# Fitting a minibinder to the dehydratase FabZ

A surface that mixes hydrocarbon, charged groups and exposed backbone poses a chemical problem: a binder must cover the nonpolar parts without stranding polar groups that give up water. Our target, the 3-hydroxyacyl-[acyl-carrier-protein] dehydratase FabZ from Planctomycetota, presents such a surface across helices, strands and loops.

Target sequence: MRYRQLDKITELVPGSKLVATRTLRADEDYLLDHFPRFPVMPGVMMLEALHQAAIWMIRTGDRFESPLIVLHEAKSVKFGDFLTPGETLQITAELIKTDGSLITVKATAAKGDRTTVSARLVMKKQSTGDDARLGTDAYIRERIKKQFTELFGDQFSLDEASTTA

Starting binder, 63 residues in three helices and their loops: SEEKIKELAEELAEKEKKILAKYPPELSPEIFTVEQAEMIVRKYYEFAEENGLDPVEFAKQLV

The predicted pose of the binder on its target:
């Protein structure tokens, strides 16, 4: 994942809740390019942090079987504070409901007691549609599992991330 | 002023779209709106007022 927004997963209830941390570094590409005098985390990158948290929460609940988890709709997006380098967000994604392939997630990021961004994300589980001929879905599932292990394997194994708490 | 807040929000929204175009996460560009940018600008105004700074000059650093 090119723009990793989750540094560590600190709590995981597969498919139900994910809590992660994200510390803003001063040397991040988009800070150097676009905010050289007053570096702050871009609003779109805060939203991406919520988005990645929702994706990984859903992936663990699905035992990494869905090859695609796409954002269907973002509701009630609110920005409540900014983040400067050296500050750390706690990001929480919680399941609100499931409706077939649609998963509604409440996602928030906070520094201490101050919420920086919140949203309700409606995510959709999908297949690529090519699996029968190319094994594309199976290939993607294996890459997703490898990515989880590379990013978060020192906090949770694949077995822990696939087990109902 | 409200007019200045809205002006800064439009500039910030355009800047945020450029960030998405160059550093593409999996988000769609339309997810971030001028209305959301206005929320950010207002928080900068609030912070500046609480700390004895000029709100307009402080918030201009966003753009």
């Amino acid at each position: 994942m090119r723009y990793r927004q989750l540094d560590k997963i600190t709590e995981l209830v597969p498919g139900s809740k994910l809590v992660a941390t994200r510390t803003l570094r001063a040397d991040e590409d988009y800070l150097l390019d676009h905010f050289p005098r007053f570096p702050v985390m871009p609003g779109v990158m805060m939203l991406e942090a919520l988005h990645q948290a929702a994706i990984w929460m859903i992936r663990t609940g699905d035992r990494f079987e869905s090859p695609l988890i796409v954002l269907h709709e973002a509701k009630s997006v609110k920005f409540g504070d900014f983040l400067t380098p050296g500050e750390t967000l706690q990001i929480t994604a919680e399941l609100i409901k499931t409706d077939g392939s649609l998963i509604t997630v409440k996602a928030t990021a906070a520094k201490g007691d101050r919420t920086t961004v919140s949203a309700r994300l409606v995510m959709k589980k999908q297949s690529t549609g090519d699996d029968a001929r190319l094994g594309t879905d199976a290939y993607i599932r294996e890459r997703i599992k490898k990515q989880f292990t590379e990013l978060f394997g020192d906090q949770f194994s694949l077995d822990e991330a696939s087990t109902t708490a | 002023s409200e007019e200045k807040i809205k002006e800064l929000a439009e500039e910030l929204a355009e800047k945020e779209k450029k960030i998405l175009a160059k550093y593409p996460p999996e988000l769609s560009p339309e997810i971030f709106t001028v209305e959301q940018a206005e929320m950010i600008v207002r928080k900068y105004y609030e912070f500046a007022e609480e700390n004895g700074l000029d709100p307009v000059e402080f918030a201009k650093q966003l753009v």

Every structure and outcome here comes from computer prediction, not laboratory measurement. Each step mutates the incumbent, the best binder so far, and is compared with it.

## Step 1: glutamate 16 to methionine, proline 25 to glycine

The pair is predicted to impair binding, and neither mutation is kept. In helix 1, Glu16 lies against target Pro42 and Val44 and hydrogen-bonds to the backbone of target Gly43 and Val44. Methionine cannot match those bonds, while glycine may loosen the loop at Pro25, which has no steady target contact. The variant cannot be placed reliably, so both explanations are inferences.

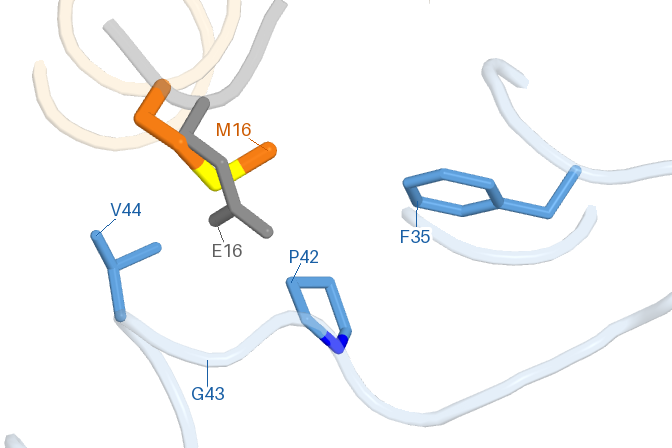
Glutamate 16 to methionine near target Pro42, Gly43 and Val44, with the old side chain gray, the new one orange and the target blue. Dashes in these pictures mark polar contacts in a single prediction; the description keeps to bonds found in a majority of the models.

## Step 2: glutamate 26 to leucine, isoleucine 40 to valine

The modelled interaction gets weaker, and the incumbent stays. Loop residue Glu26 only grazes target Glu48, His51 and Ile55, whereas Ile40 in helix 2 rests on target Phe79. Valine, one carbon smaller, may cover that ring less well, but no dependable structure emerges and either mutation could be responsible.

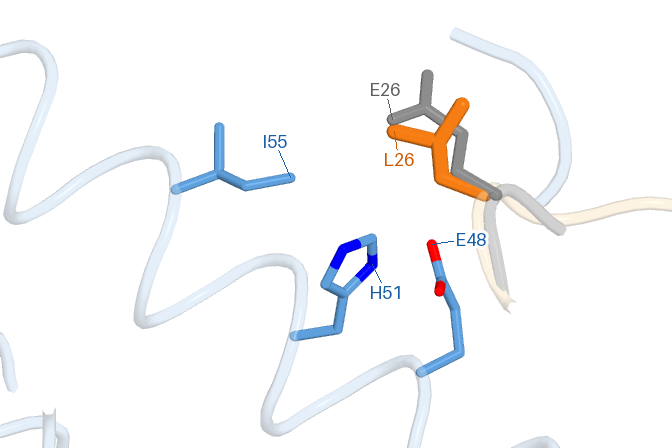
Glutamate 26 to leucine beside target Glu48, His51 and Ile55.

## Step 3: leucine 27 to valine

Predicted binding is essentially unchanged, so leucine remains. From the loop, Leu27 touches target Leu47, Glu48 and His51. Val27 trades that packing for a backbone hydrogen bond to target Glu48. Elsewhere, binder Lys43 gains a bond to the backbone of target Gly80, and binder Lys15 leaves target His34. The gains and losses appear to cancel.

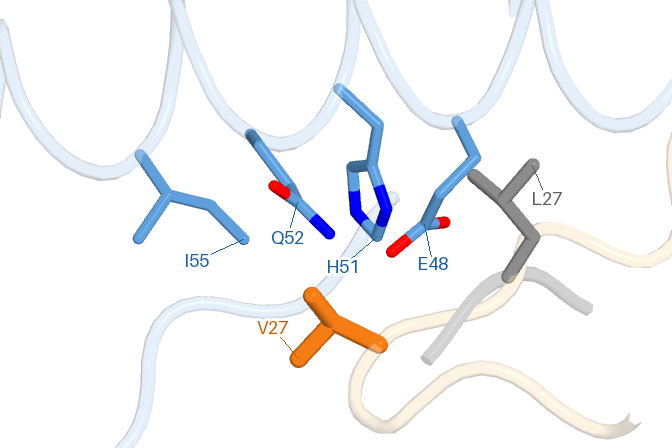
Leucine 27 to valine near target Glu48 and His51, with the old binder superimposed on the new pose.

## Step 4: isoleucine 31 to tyrosine, tyrosine 44 to arginine

These mutations are expected to hurt and are discarded. Ile31 in the loop meets target Leu71 and Ala74, while Tyr44 in helix 2 meets target Phe38, Val40 and Phe82. Both patches are nonpolar, so a bulky phenol at one or a charge at the other could fit poorly. The model finds no convincing arrangement in which to check.

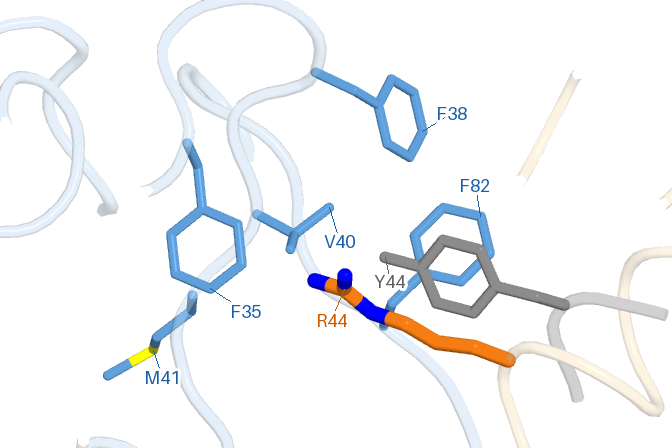
Tyrosine 44 to arginine near target Phe38, Val40 and Phe82, with the variant superimposed on the earlier pose.

## Step 5: glutamate 26 to glycine, lysine 43 to asparagine

Together these are predicted to boost binding greatly, and the variant becomes the incumbent. Lys43 in helix 2 simply leans on target Gly80. Asn43 keeps that contact and adds a hydrogen bond to the backbone of target Phe79, a job suited to its short amide. Gly26 only brushes the target, but removes a negative charge from the vicinity of target Glu48. Either change may contribute.

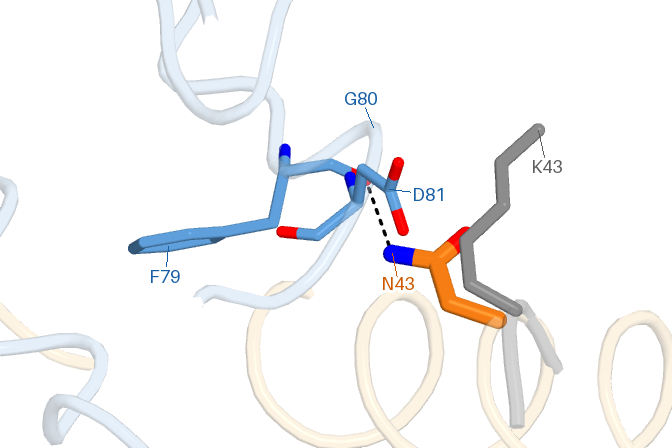
Lysine 43 to asparagine beside target Phe79, Gly80 and Asp81.

## Step 6: phenylalanine 32 to tyrosine, glutamine 36 to lysine

The modelled interaction gets much weaker, and both mutations are dropped. Loop residue Phe32 nestles against target Gly43, Val44 and Phe79, and Gln36 in helix 2 covers target Val77 and Phe79. Adding a hydroxyl and a charge to these nonpolar surroundings plausibly costs hydration without repayment, though the variant's placement is too uncertain to tell.

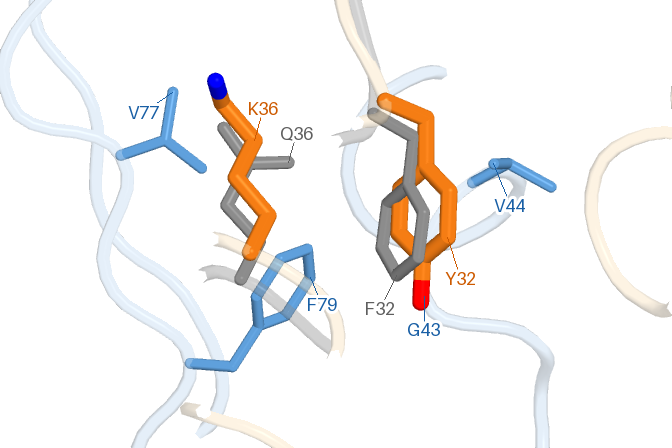
Phenylalanine 32 to tyrosine and glutamine 36 to lysine near target Gly43, Val44, Val77 and Phe79.

## Step 7: proline 24 to aspartate, glycine 26 to glutamate

This pair is predicted to improve binding and is carried forward. Pro24 and Gly26 scarcely reach the target, whereas Asp24 and Glu26 both form salt bridges with target Arg2. That attraction may outweigh the placement of Asp24 near the like charge of target Glu48. With Glu26 restored, Asn43 is the only mutation surviving from step 5.

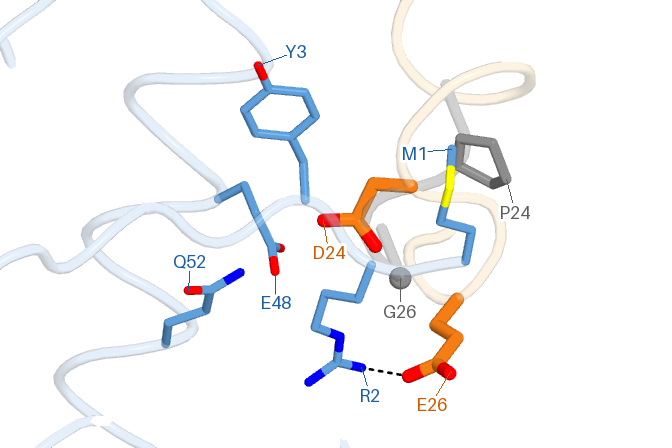
Proline 24 to aspartate and glycine 26 to glutamate near target Arg2, Tyr3 and Glu48.

## Step 8: glutamate 16 to glutamine

This mutation is predicted to diminish binding sharply, so Glu16 stays. Glutamine has nearly the same shape, yet the model can no longer settle on a complex. The likely reason is that a charged carboxylate accepts hydrogen bonds from the backbone of target Gly43 and Val44 better than a neutral amide does. That reading also fits methionine in step 1.

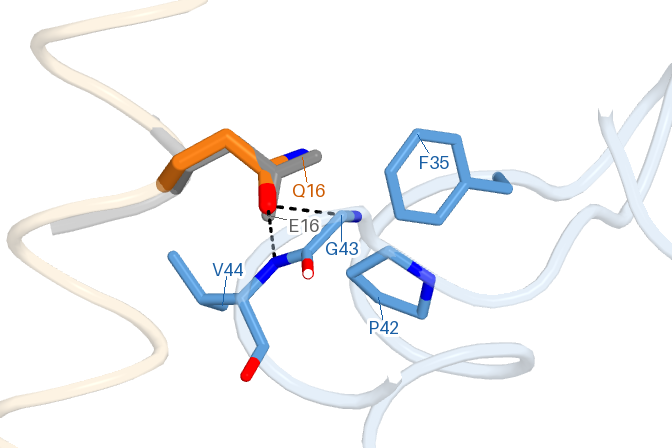
Glutamate 16 to glutamine near target Pro42, Gly43 and Val44.

## Step 9: isoleucine 31 to threonine, methionine 39 to phenylalanine

The combination is expected to hurt badly and is set aside. Ile31 packs against target Leu71, but the smaller, polar Thr31 only skims target Leu47, Leu71 and Ala74. In helix 2, Phe39 keeps methionine's contact with target Lys78 and adds target Phe79. Lost packing at 31 may be the cost, although a rigid ring at 39 could also fit poorly.

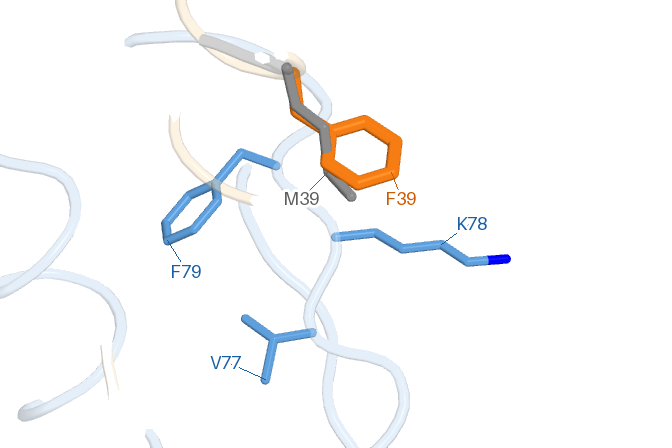
Methionine 39 to phenylalanine beside target Val77, Lys78 and Phe79.

## Step 10: methionine 39 to lysine

Predicted binding falls steeply, and the incumbent holds. Met39 lays a neutral, flexible chain against target Lys78. A lysine would bring a second positive charge there, so repulsion is a reasonable inference, though no trustworthy structure shows it.

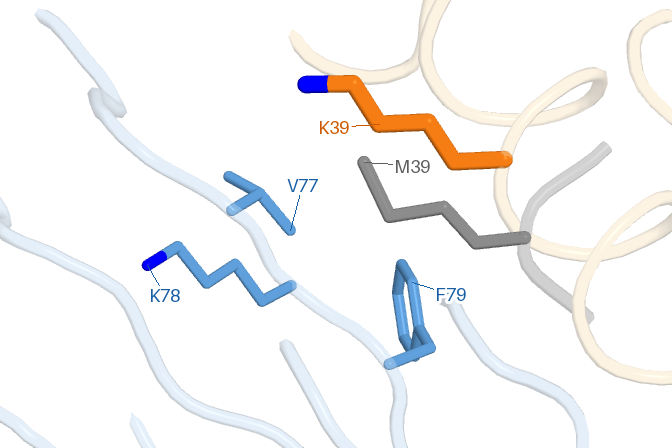
Methionine 39 to lysine near target Val77, Lys78 and Phe79.

## Step 11: leucine 62 to methionine

The modelled interaction gets stronger, and Met62 joins the incumbent. At the end of helix 3, Leu62 touches target Phe35, while the longer, unbranched methionine reaches target Phe38 and Val40. Its flexibility probably suits this nonpolar loop. Binder Gln61 and Tyr23 also gain contacts with target Arg37 and Tyr3 respectively, although binder Tyr44 loses target Phe38.

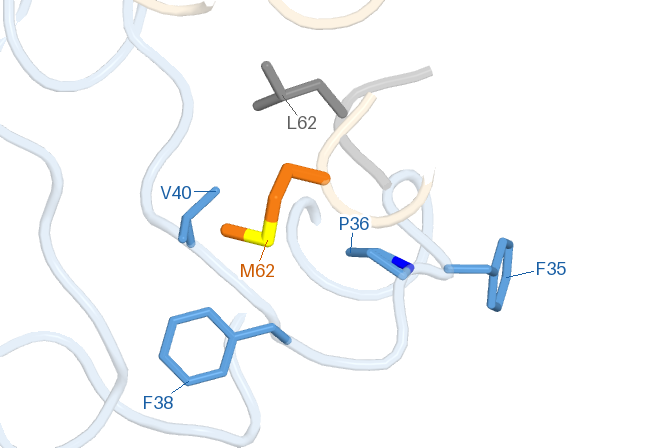
Leucine 62 to methionine near target Phe35, Phe38 and Val40.

## Step 12: leucine 12 to tyrosine, phenylalanine 58 to tryptophan

These mutations are predicted to impair binding and are not retained. In helix 1, Tyr12 reaches target Phe35, where leucine had no steady contact. In helix 3, Trp58 meets target Phe38 just as phenylalanine did. New hydrogen bonds form elsewhere, but binder Ile19 and Ile31 lose packing and Asp24 loses its salt bridge. The larger rings may shift the binder, though the contacts give no clear cause.

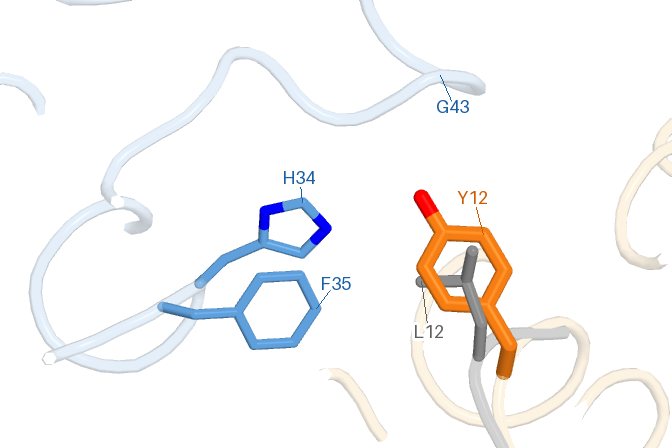
Leucine 12 to tyrosine near target His34, Phe35 and Gly43.

## Step 13: isoleucine 40 to tryptophan, tyrosine 44 to tryptophan

The modelled interaction weakens greatly, leaving the incumbent in place. Ile40 and Tyr44 sit one helical turn apart, against target Phe79 and Phe82 respectively. Two large indole rings may overfill that space, but without a credible complex the crowding remains conjecture.

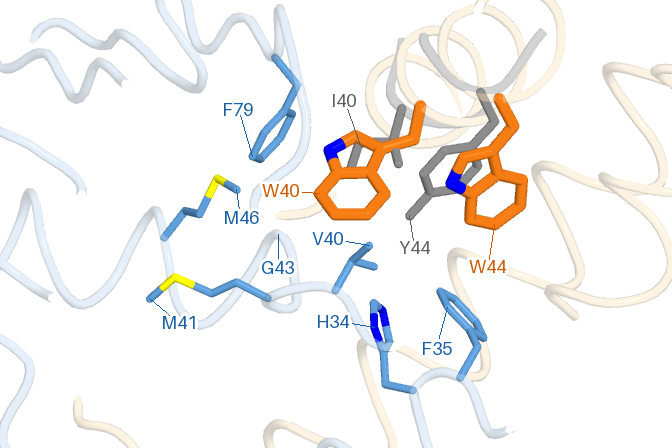
Isoleucine 40 to tryptophan and tyrosine 44 to tryptophan near target Phe35, Val40, Met41 and Phe79.

## Step 14: aspartate 24 to alanine

This mutation is expected to help and is adopted. Ala24 still touches target Glu48, now without a competing charge, and binder Ile19 and Leu27 gain contacts with target Met45 and Leu47 respectively. Both salt bridges to target Arg2 disappear, and binder Glu26 now lies near target Glu48. The bridges are thus dispensable in the model; relief of repulsion at 24 and changed packing may more than repay their loss.

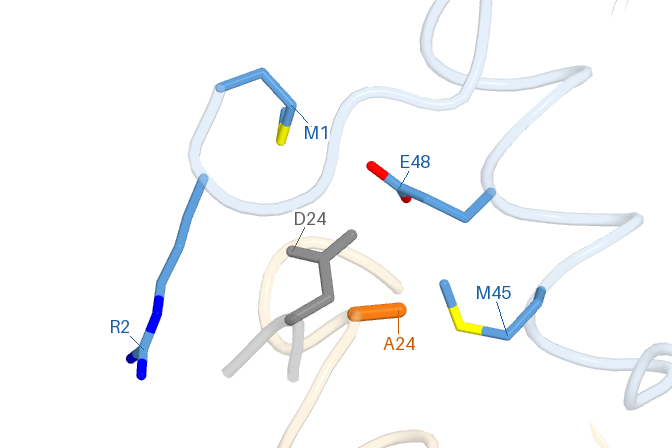
Aspartate 24 to alanine near target Arg2, Met45 and Glu48.

## Step 15: lysine 18 to serine, leucine 27 to tyrosine

The pair is predicted to diminish binding substantially, and neither is kept. Position 18 has no steady target contact with either residue, though serine may destabilize helix 1. Tyr27 hydrogen-bonds to target Glu48 and His51 and reaches target Leu71, but gives up leucine's contact with target Leu47, while binder Ala24 leaves target Glu48. The ring may be too bulky, despite its new bonds.

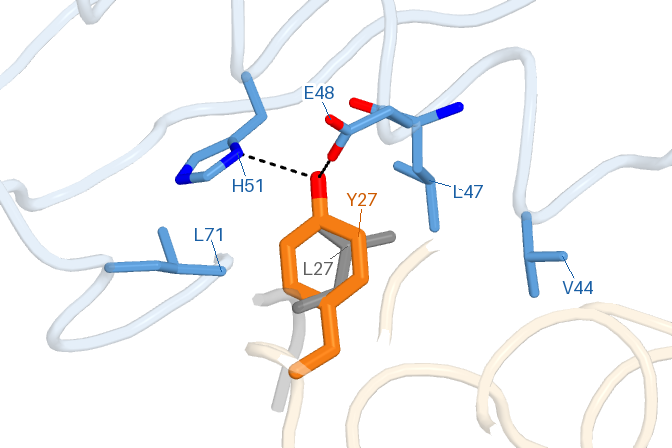
Leucine 27 to tyrosine near target Leu47, Glu48, His51 and Leu71.

## Step 16: phenylalanine 32 to leucine

The modelled interaction is about as strong as before, so Phe32 remains. Leucine loses target Gly43 but still covers target Val44 and Phe79. Nonpolar bulk appears to matter more here than aromaticity.

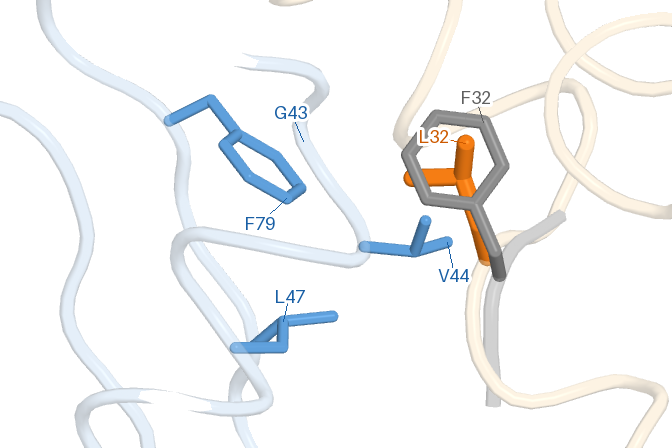
Phenylalanine 32 to leucine near target Gly43, Val44 and Phe79.

## The final design

The best design is the incumbent from step 14, which differs from the start by Ala24, Asn43 and Met62. Its interface is modelled with confidence, and it is predicted to bind far better than the starting design.

Final sequence: SEEKIKELAEELAEKEKKILAKYAPELSPEIFTVEQAEMIVRNYYEFAEENGLDPVEFAKQMV

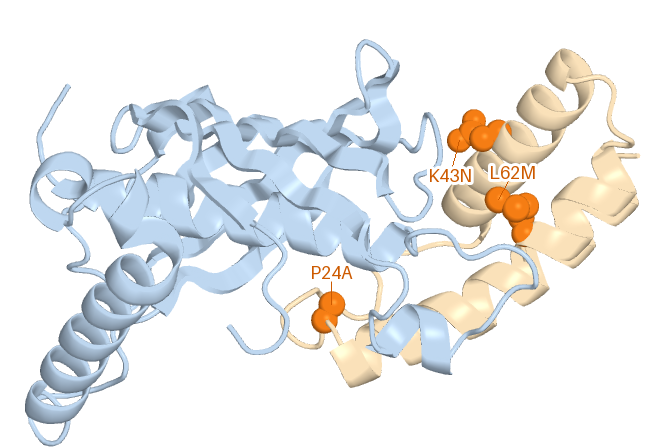
The final complex, with the target pale blue, the binder pale orange and side chains that differ from the start as orange spheres.

## What this target wants from a binder

The predictions favor a carboxylate at binder position 16, facing the backbone of target Gly43 and Val44; even glutamine is a poor substitute. Nearby, binder Ile19 and Leu20 cover target Val44, while Lys22 and Tyr23 pair with target Asp33, though none of these four is tested by mutation.

In the binder's loop, the predictions favor small, neutral alanine over aspartate at 24, beside target Glu48. They also favor nonpolar side chains: leucine or valine at 27, isoleucine at 31, and phenylalanine or leucine at 32.

Along target residues 77 to 82, the preferred set is binder Gln36, Met39, Ile40, Asn43 and Tyr44, with the asparagine bonding to backbone. Flexible Met62 joins Phe58 against target Phe38.

Avoid a positive charge at binder position 39, facing target Lys78. Be wary of larger rings or added polarity at the nonpolar contacts, although that evidence comes from paired mutations. An extra hydrogen bond or salt bridge does not by itself promise stronger predicted binding.